# Side-chain swaps in a minibinder against a bacterial toxin

The target is a toxin from Pseudomonadota bacteria, or possibly one domain of it.

Target sequence: MPGFRLTPDAQTDLIEIRRFTIRQWSKAQSQKYLSELQQTIRLLAETPSLGKSRPDVGPNVLSFPCSSHVIYYVVYEQQLVVFGVLHKRMVPFNHLTVREAF

Starting binder, a helical miniprotein of 84 residues: LKKEIKATKKLFKKMNPKDQKVAELVAEMVEVMLEIIDVNDKKEVKQLFKEQKEFAKRNGVSKKNIKIILKYIKLAVAYKKANQ

Modelled complex:
């Protein structure tokens, strides 16, 4: 399978998503939600062009929605690099422009 | 495996407060990452161990307490494999 990598910032986003989803629903529903995010990330690793170009965030940045979140990524050295997973109501410029995508 | 995970996590409460905070953050990250990575892919599991070990070292966790954290990760990975 094509590979993907999560930056430290993206891993922190997922921790916050887990905390929120446990609080709102349950541990079991949180695991299901995270599994849906994983399935989406694997799909993007196979076909990165499914994402929407996001020049407002940075050069070569793509985004793809998953439920209530948006996955932000680049392709670097033939690997999908996820550097953000933000709630769809968040303004990506305010949160992502300081992040590294390597 | 579930009883062993519980016993190992109880050892976190015996750590000094700084190491305990780091160990709890690692445990939380591992629970997230086990839903994201392929636990049957040796490279992905190896990377998980490496990243968490480096995080604990960077935050000054003692060598003794790092061993406890790595034992937790090993058990958590084994549990996820068994319950896929």
């Amino acid at each position: 399978m094509p590979g993907f990598r999560l930056t430290p910032d993206a891993q922190t986003d997922l921790i916050e998503i887990r905390r929120f989803t446990i609080r709102q629903w349950s541990k079991a529903q949180s695991q299901k939600y995270l599994s849906e995010l994983q399935q989406t990330i694997r799909l993007l690793a196979e076909t990165p062009s499914l994402g929407k170009s996001r020049p407002d965030v940075g050069p070569n940045v793509l985004s793809f929605p998953c439920s209530s979140h948006v996955i932000y990524y680049v392709v670097y050295e033939q690997q999908l690099v996820v550097f953000g997973v933000l709630h769809k109501r968040m303004v990506p410029f305010n949160h992502l422009t300081v992040r590294e995508a390597f | 495996l579930k009883k062993e995970i519980k016993a190992t996590k109880k050892l976190f409460k015996k750590m000094n407060p700084k190491d305990q905070k780091v160990a709890e953050l690692v445990a939380e990250m591992v629970e997230v990452m086990l839903e994201i990575i392929d636990v049957n892919d040796k490279k992905e599991v190896k990377q998980l161990f490496k990243e968490q070990k480096e995080f604990a070292k960077r935050n000054g966790v003692s060598k003794k307490n790092i061993k406890i954290i790595l034992k937790y990760i090993k058990l958590a990975v084994a549990y996820k494999k068994a319950n896929q």

The site on the target is mostly helical. One stretch supplies Q11, L14, I15, R18 and R19, and another supplies Q31, L34, Q38 and R42. Strand residues including F4, L6 and Q79 lie alongside, with P2 in a loop. The surface therefore mixes hydrophobic side chains with glutamines and positively charged arginines. The starting binder meets it mainly through helix 2.

All structures and binding effects described here are computed, and none has been tested by experiment. Each candidate is compared with the parent sequence, meaning the best design up to that point.

## D19E and M29K

Swapping D19E and M29K, both in helix 2, is predicted to improve binding. Binder position 19 has no steady target contact with either acid. M29 rests against target Q11 and I15, while K29 keeps only I15. Lysine can lay its carbon chain against a hydrophobic residue and leave its charge in water, which may suit this spot, though the pair does not show which swap helps. Both enter the parent sequence.

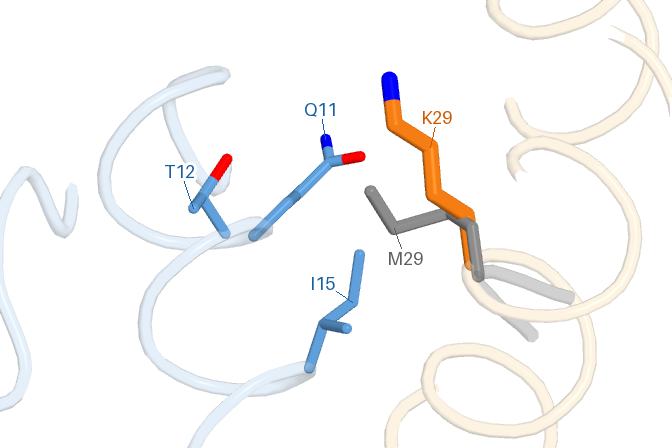
Binder swap M29K near target Q11, T12 and I15, with the old side chain gray, the new one orange and target residues blue. Each close-up shows one of several predicted models, with close polar atoms joined by dashes; a bond that most other predictions lack is treated as absent in the text.

## L25E, E28I and E44L

The candidate with L25E and E28I in helix 2 and E44L in helix 3 is predicted to bind far worse. In the parent sequence, L25 only grazes target I15, E28 lies against I15 and forms a salt bridge with target R19, and E44 pairs with target R42. The candidate cannot be placed reliably on the target, so its contacts are unknown. Taking acidic partners away from the arginines is a plausible cause.

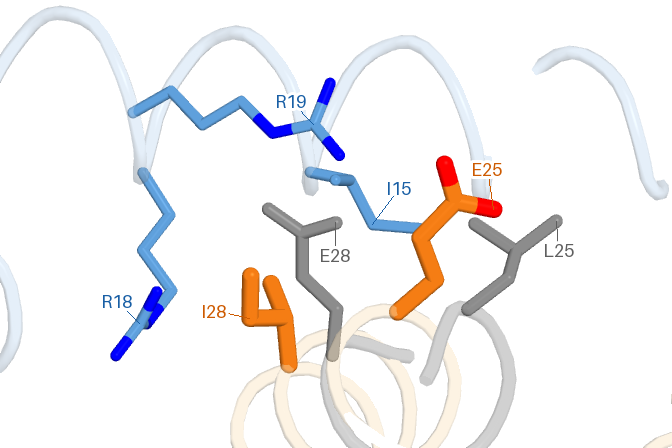
Binder swaps E28I and L25E with target I15, R18 and R19.

## K29L

K29L, in helix 2, is computed to be unfavorable. Leucine keeps the contact with target I15 and adds target Q11, much like the original methionine, but binder M33 loses its own contact with Q11. A gain at one position can thus come with a loss nearby. Because this swap stands alone, it supports keeping lysine over leucine.

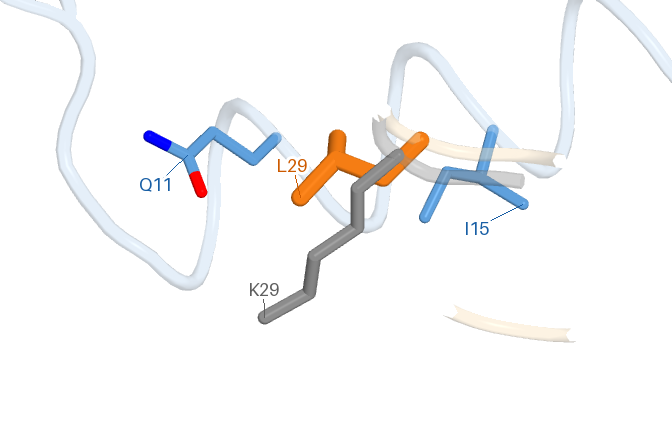
Binder swap K29L beside target Q11 and I15.

## E35R and E51V

Predicted binding is much weaker with E35R in helix 2 and E51V in helix 3. Beforehand, E35 sits against target Q31 and L34, and E51 hydrogen-bonds to target Q11. Afterward, no dependable arrangement of the complex emerges. Arginine brings positive charge to an arginine-rich site, and valine's side chain cannot hydrogen-bond, so either swap could be responsible.

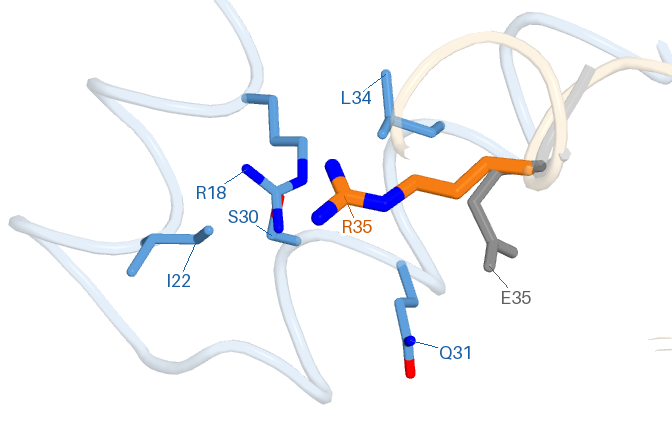
Binder swap E35R, overlaid on the parent's pose, with target R18, I22, S30, Q31 and L34.

## E35D

On its own, E35D is expected to reduce affinity. Glutamate at this helix 2 position touches target Q31 and L34, whereas aspartate retains only L34. The charge is unchanged and the side chain is one carbon shorter, which suggests that reach matters here. E35 stays.

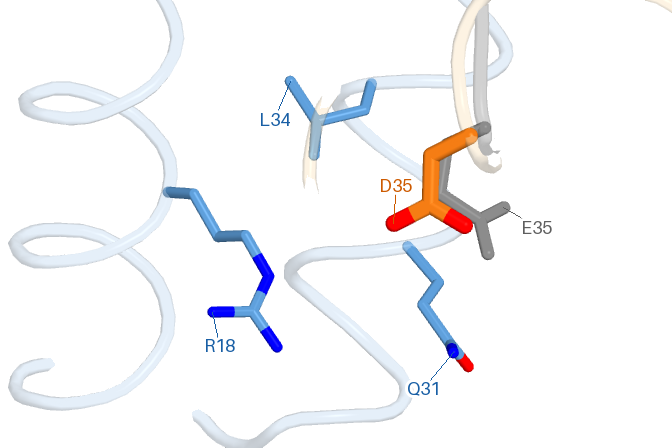
Binder swap E35D among target R18, Q31 and L34.

## E35A and I36S

Together, the helix 2 swaps E35A and I36S are predicted to be highly damaging. The parent's I36 nestles against target F4, L14 and Q38, with backbone hydrogen bonds to target Q38 and R42, while E35 covers target Q31 and L34. With both side chains cut short, the binder's position becomes uncertain. Alanine and serine probably leave too little bulk to cover this surface, though their effects cannot be separated.

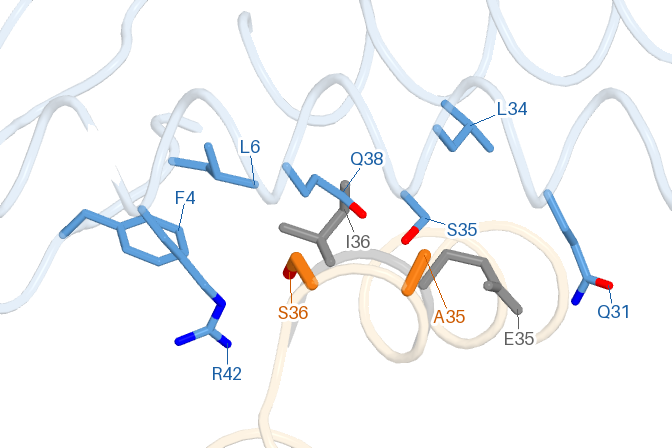
Binder swaps I36S and E35A with target F4, L6, Q31, L34, Q38 and R42.

## I36M

The single swap I36M is expected to enhance affinity. From the same helix 2 position, methionine keeps target L14 and Q38 and reaches target L6 in place of F4. The backbone hydrogen bonds drop away, as does a salt bridge between binder E31 and target R18. The flexible hydrophobic chain may fit well enough to outweigh those losses. M36 joins the parent sequence.

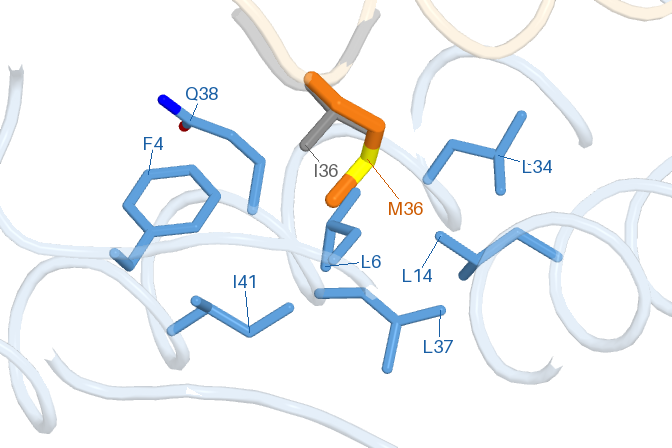
Binder swap I36M amid target F4, L6, L14, L34, L37, Q38 and I41.

## E44Q

E44Q, in helix 3, is predicted to be tolerated, with binding about unchanged. The neutral amide gives up the salt bridge to target R42 and finds no steady partner. Meanwhile, binder E31 gains salt bridges with target R18 and K27, which may compensate. The pairing with R42 appears dispensable in this setting, but with no overall gain the parent sequence keeps E44.

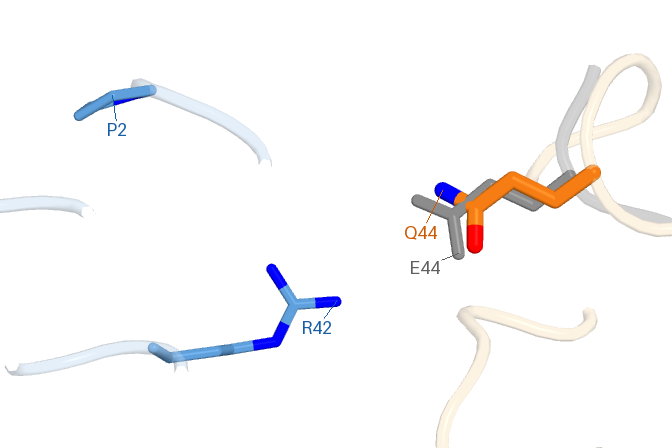
Binder swap E44Q near target P2 and R42.

## V32L, E35D and M36I

Combining V32L, E35D and M36I along helix 2 is computed to be strongly unfavorable. L32 keeps valine's contacts with target L14, I15 and R18 and extends to target L34. D35 loses L34 and holds only target Q31. I36 meets target F4 and makes a backbone hydrogen bond to target Q38, but lacks methionine's contacts with target L6 and L14. Binder E31 trades packing against target R18 for a salt bridge.

The larger leucine may crowd its neighbors. However, the other two swaps also bring back residues that fared worse in single comparisons, so V32L cannot be singled out.

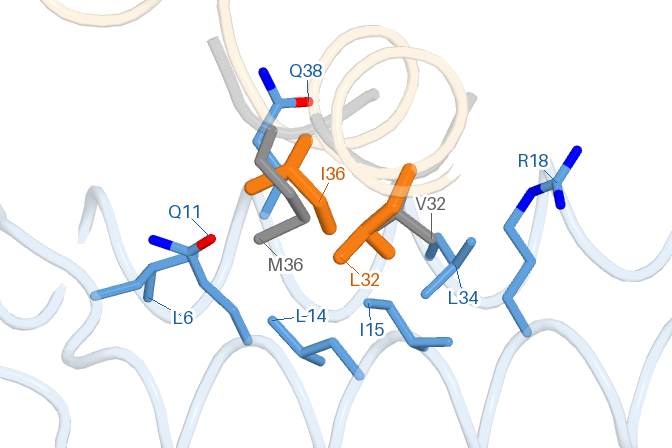
Binder swaps M36I and V32L with target L6, L14, I15, R18, L34 and Q38.

## M33L, E35R and E44L

A large drop in affinity is predicted for M33L and E35R in helix 2 with E44L in helix 3. In the parent sequence, M33 touches target L6 and Q11, E35 touches target Q31 and L34, and E44 pairs with target R42. The new complex is too uncertain for its contacts to be read. E35R again accompanies a poor result, consistent with charge repulsion, but again it is not tested alone.

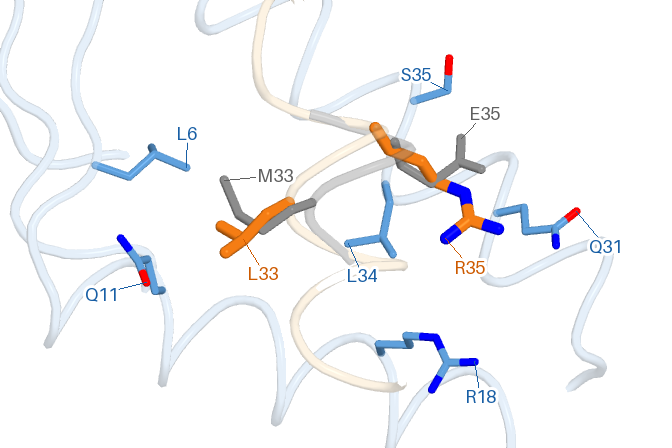
Binder swaps E35R and M33L with target L6, Q11, R18, Q31, L34 and S35.

## K29S and E31H

With K29S and E31H in helix 2, the candidate is predicted to bind worse. S29 still touches target I15, and H31 still touches target R18. Hydrogen bonds even appear between binder E51 and target Q11 and, through the backbone, between binder M36 and target R42. These contacts do not explain the decline, and neither swap is kept.

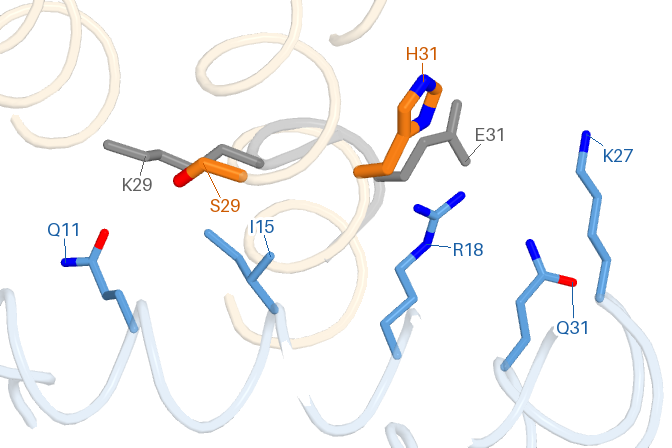
Binder swaps K29S and E31H near target Q11, I15, R18, K27 and Q31.

## M36I, Q52K and Y79D

The combination of M36I, Q52K and Y79D is predicted to be advantageous. In helix 2, I36 exchanges target L6 for F4, keeps L14 and Q38, and restores the backbone hydrogen bonds to Q38 and R42. In helix 3, K52 hydrogen-bonds to target Q11, where Q52 had no steady partner. Binder position 79, in helix 4, makes no lasting contact before or after.

More of helix 3 also engages: binder E44 meets target F4, and binder Q47 touches target P2 and hydrogen-bonds to target Q79. This wider footprint may explain the gain. Since methionine outperformed isoleucine earlier, the return to I36 cannot be assumed to help by itself. All three swaps pass into the parent sequence.

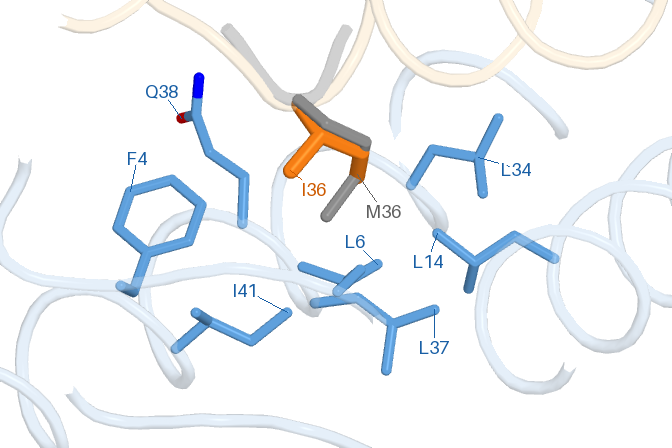
Binder swap M36I amid target F4, L6, L14, L34, L37, Q38 and I41.

## I36W

I36W is expected to reduce affinity sharply. Tryptophan keeps target F4, L14 and Q38 and adds target L6, L37 and I41, but the backbone hydrogen bonds at this helix 2 position vanish and the binder shifts. Binder E28 gains packing against target R19, and binder E35 gains a backbone hydrogen bond to target Q38. In exchange, binder K29, E35 and E44 lose contact with target Q11, L34 and P2, respectively. The ring seems too large to fit without disturbing the rest of the interface.

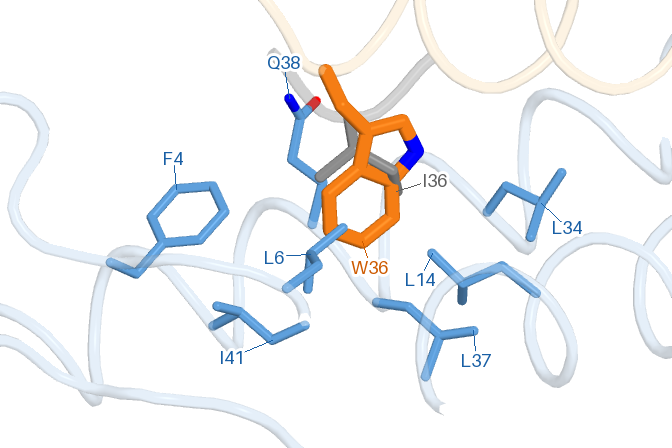
Binder swap I36W with target F4, L6, L14, L34, L37, Q38 and I41.

## E4K, Q20E and E31D

Predicted binding is essentially unchanged by E4K in helix 1 with Q20E and E31D in helix 2. None of these binder positions holds a steady target contact before or after, including E31, which met target R18 in earlier designs. That fits the neutral result, and the parent sequence stays as it is.

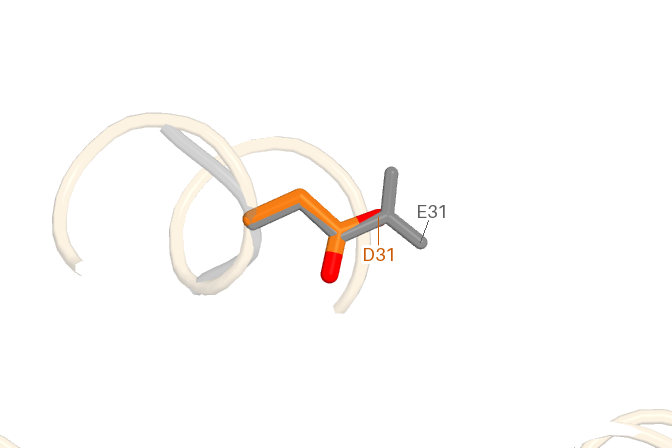
Binder swap E31D, with no target residue close enough to draw.

## E28F

E28F, in helix 2, is computed to be very unfavorable. Glutamate lies against target I15 and forms a salt bridge with target R19, whereas phenylalanine makes no stable contact. This isolated swap suggests that the position needs glutamate's combination of a slender carbon chain and a negative tip. It also fits the earlier result for the candidate containing E28I.

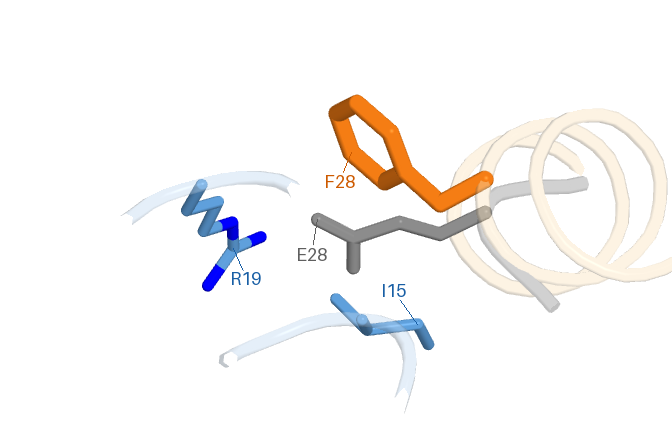
Binder swap E28F beside target I15 and R19.

## L11K and I68K

L11K in helix 1 and I68K in helix 4 are predicted to be tolerated, leaving binding about the same. Neither binder position steadily touches the target with either side chain, so the added charges have no evident partner there. The swaps are not carried forward.

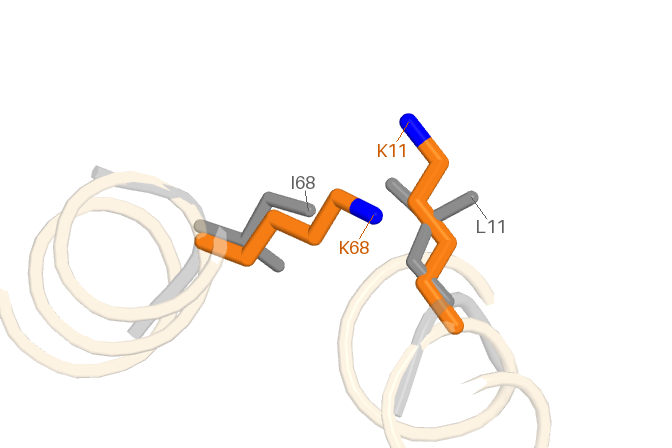
Binder swaps L11K and I68K, with no target residue near enough to show.

## What the predictions favor

The best design overall is the candidate made with M36I, Q52K and Y79D: LKKEIKATKKLFKKMNPKEQKVAELVAEKVEVMLEIIDVNDKKEVKQLFKEKKEFAKRNGVSKKNIKIILKYIKLAVADKKANQ

It differs from the start by D19E, M29K, Q52K and Y79D. Its predicted binding is far stronger than the starting binder's, and its interface is modeled with confidence.

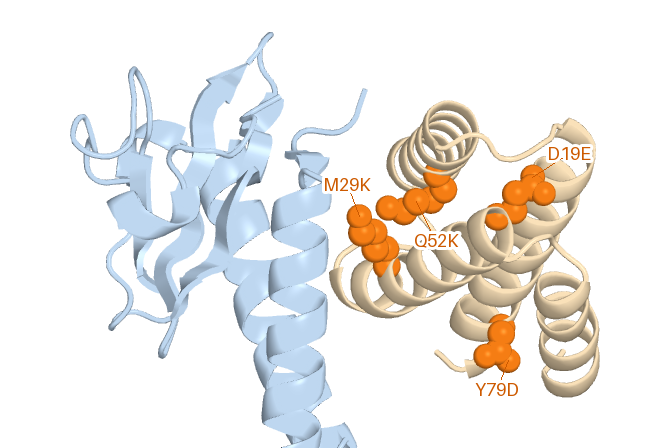
The whole final complex, with the target pale blue, the binder pale orange and side chains that differ from the start as orange spheres.

The predictions favor a hydrophobic center on binder helix 2, with V32 against target L14, I15 and R18, M33 against target L6 and Q11, and I36 against target F4, L14 and Q38. Position 36 suits a medium-sized hydrophobic side chain, either isoleucine or methionine.

Around that center, they favor long, charged side chains: E28 to pair with target R19, E35 to reach target L34, and lysine at binder position 29. Binder helix 3 extends the interface, with K43, E44 and Q47 around target P2, Q47 hydrogen-bonding to target Q79 and the F4 backbone, and K52 hydrogen-bonding to target Q11. Binder E44 pairs with target R42, although glutamine is tolerated there in an earlier parent sequence.

The clearest things to avoid in the binder are phenylalanine at 28, leucine at 29, aspartate at 35 and tryptophan at 36. Arginine at 35 and very small side chains at 35 and 36 are also disfavored, though that evidence comes only from combined swaps.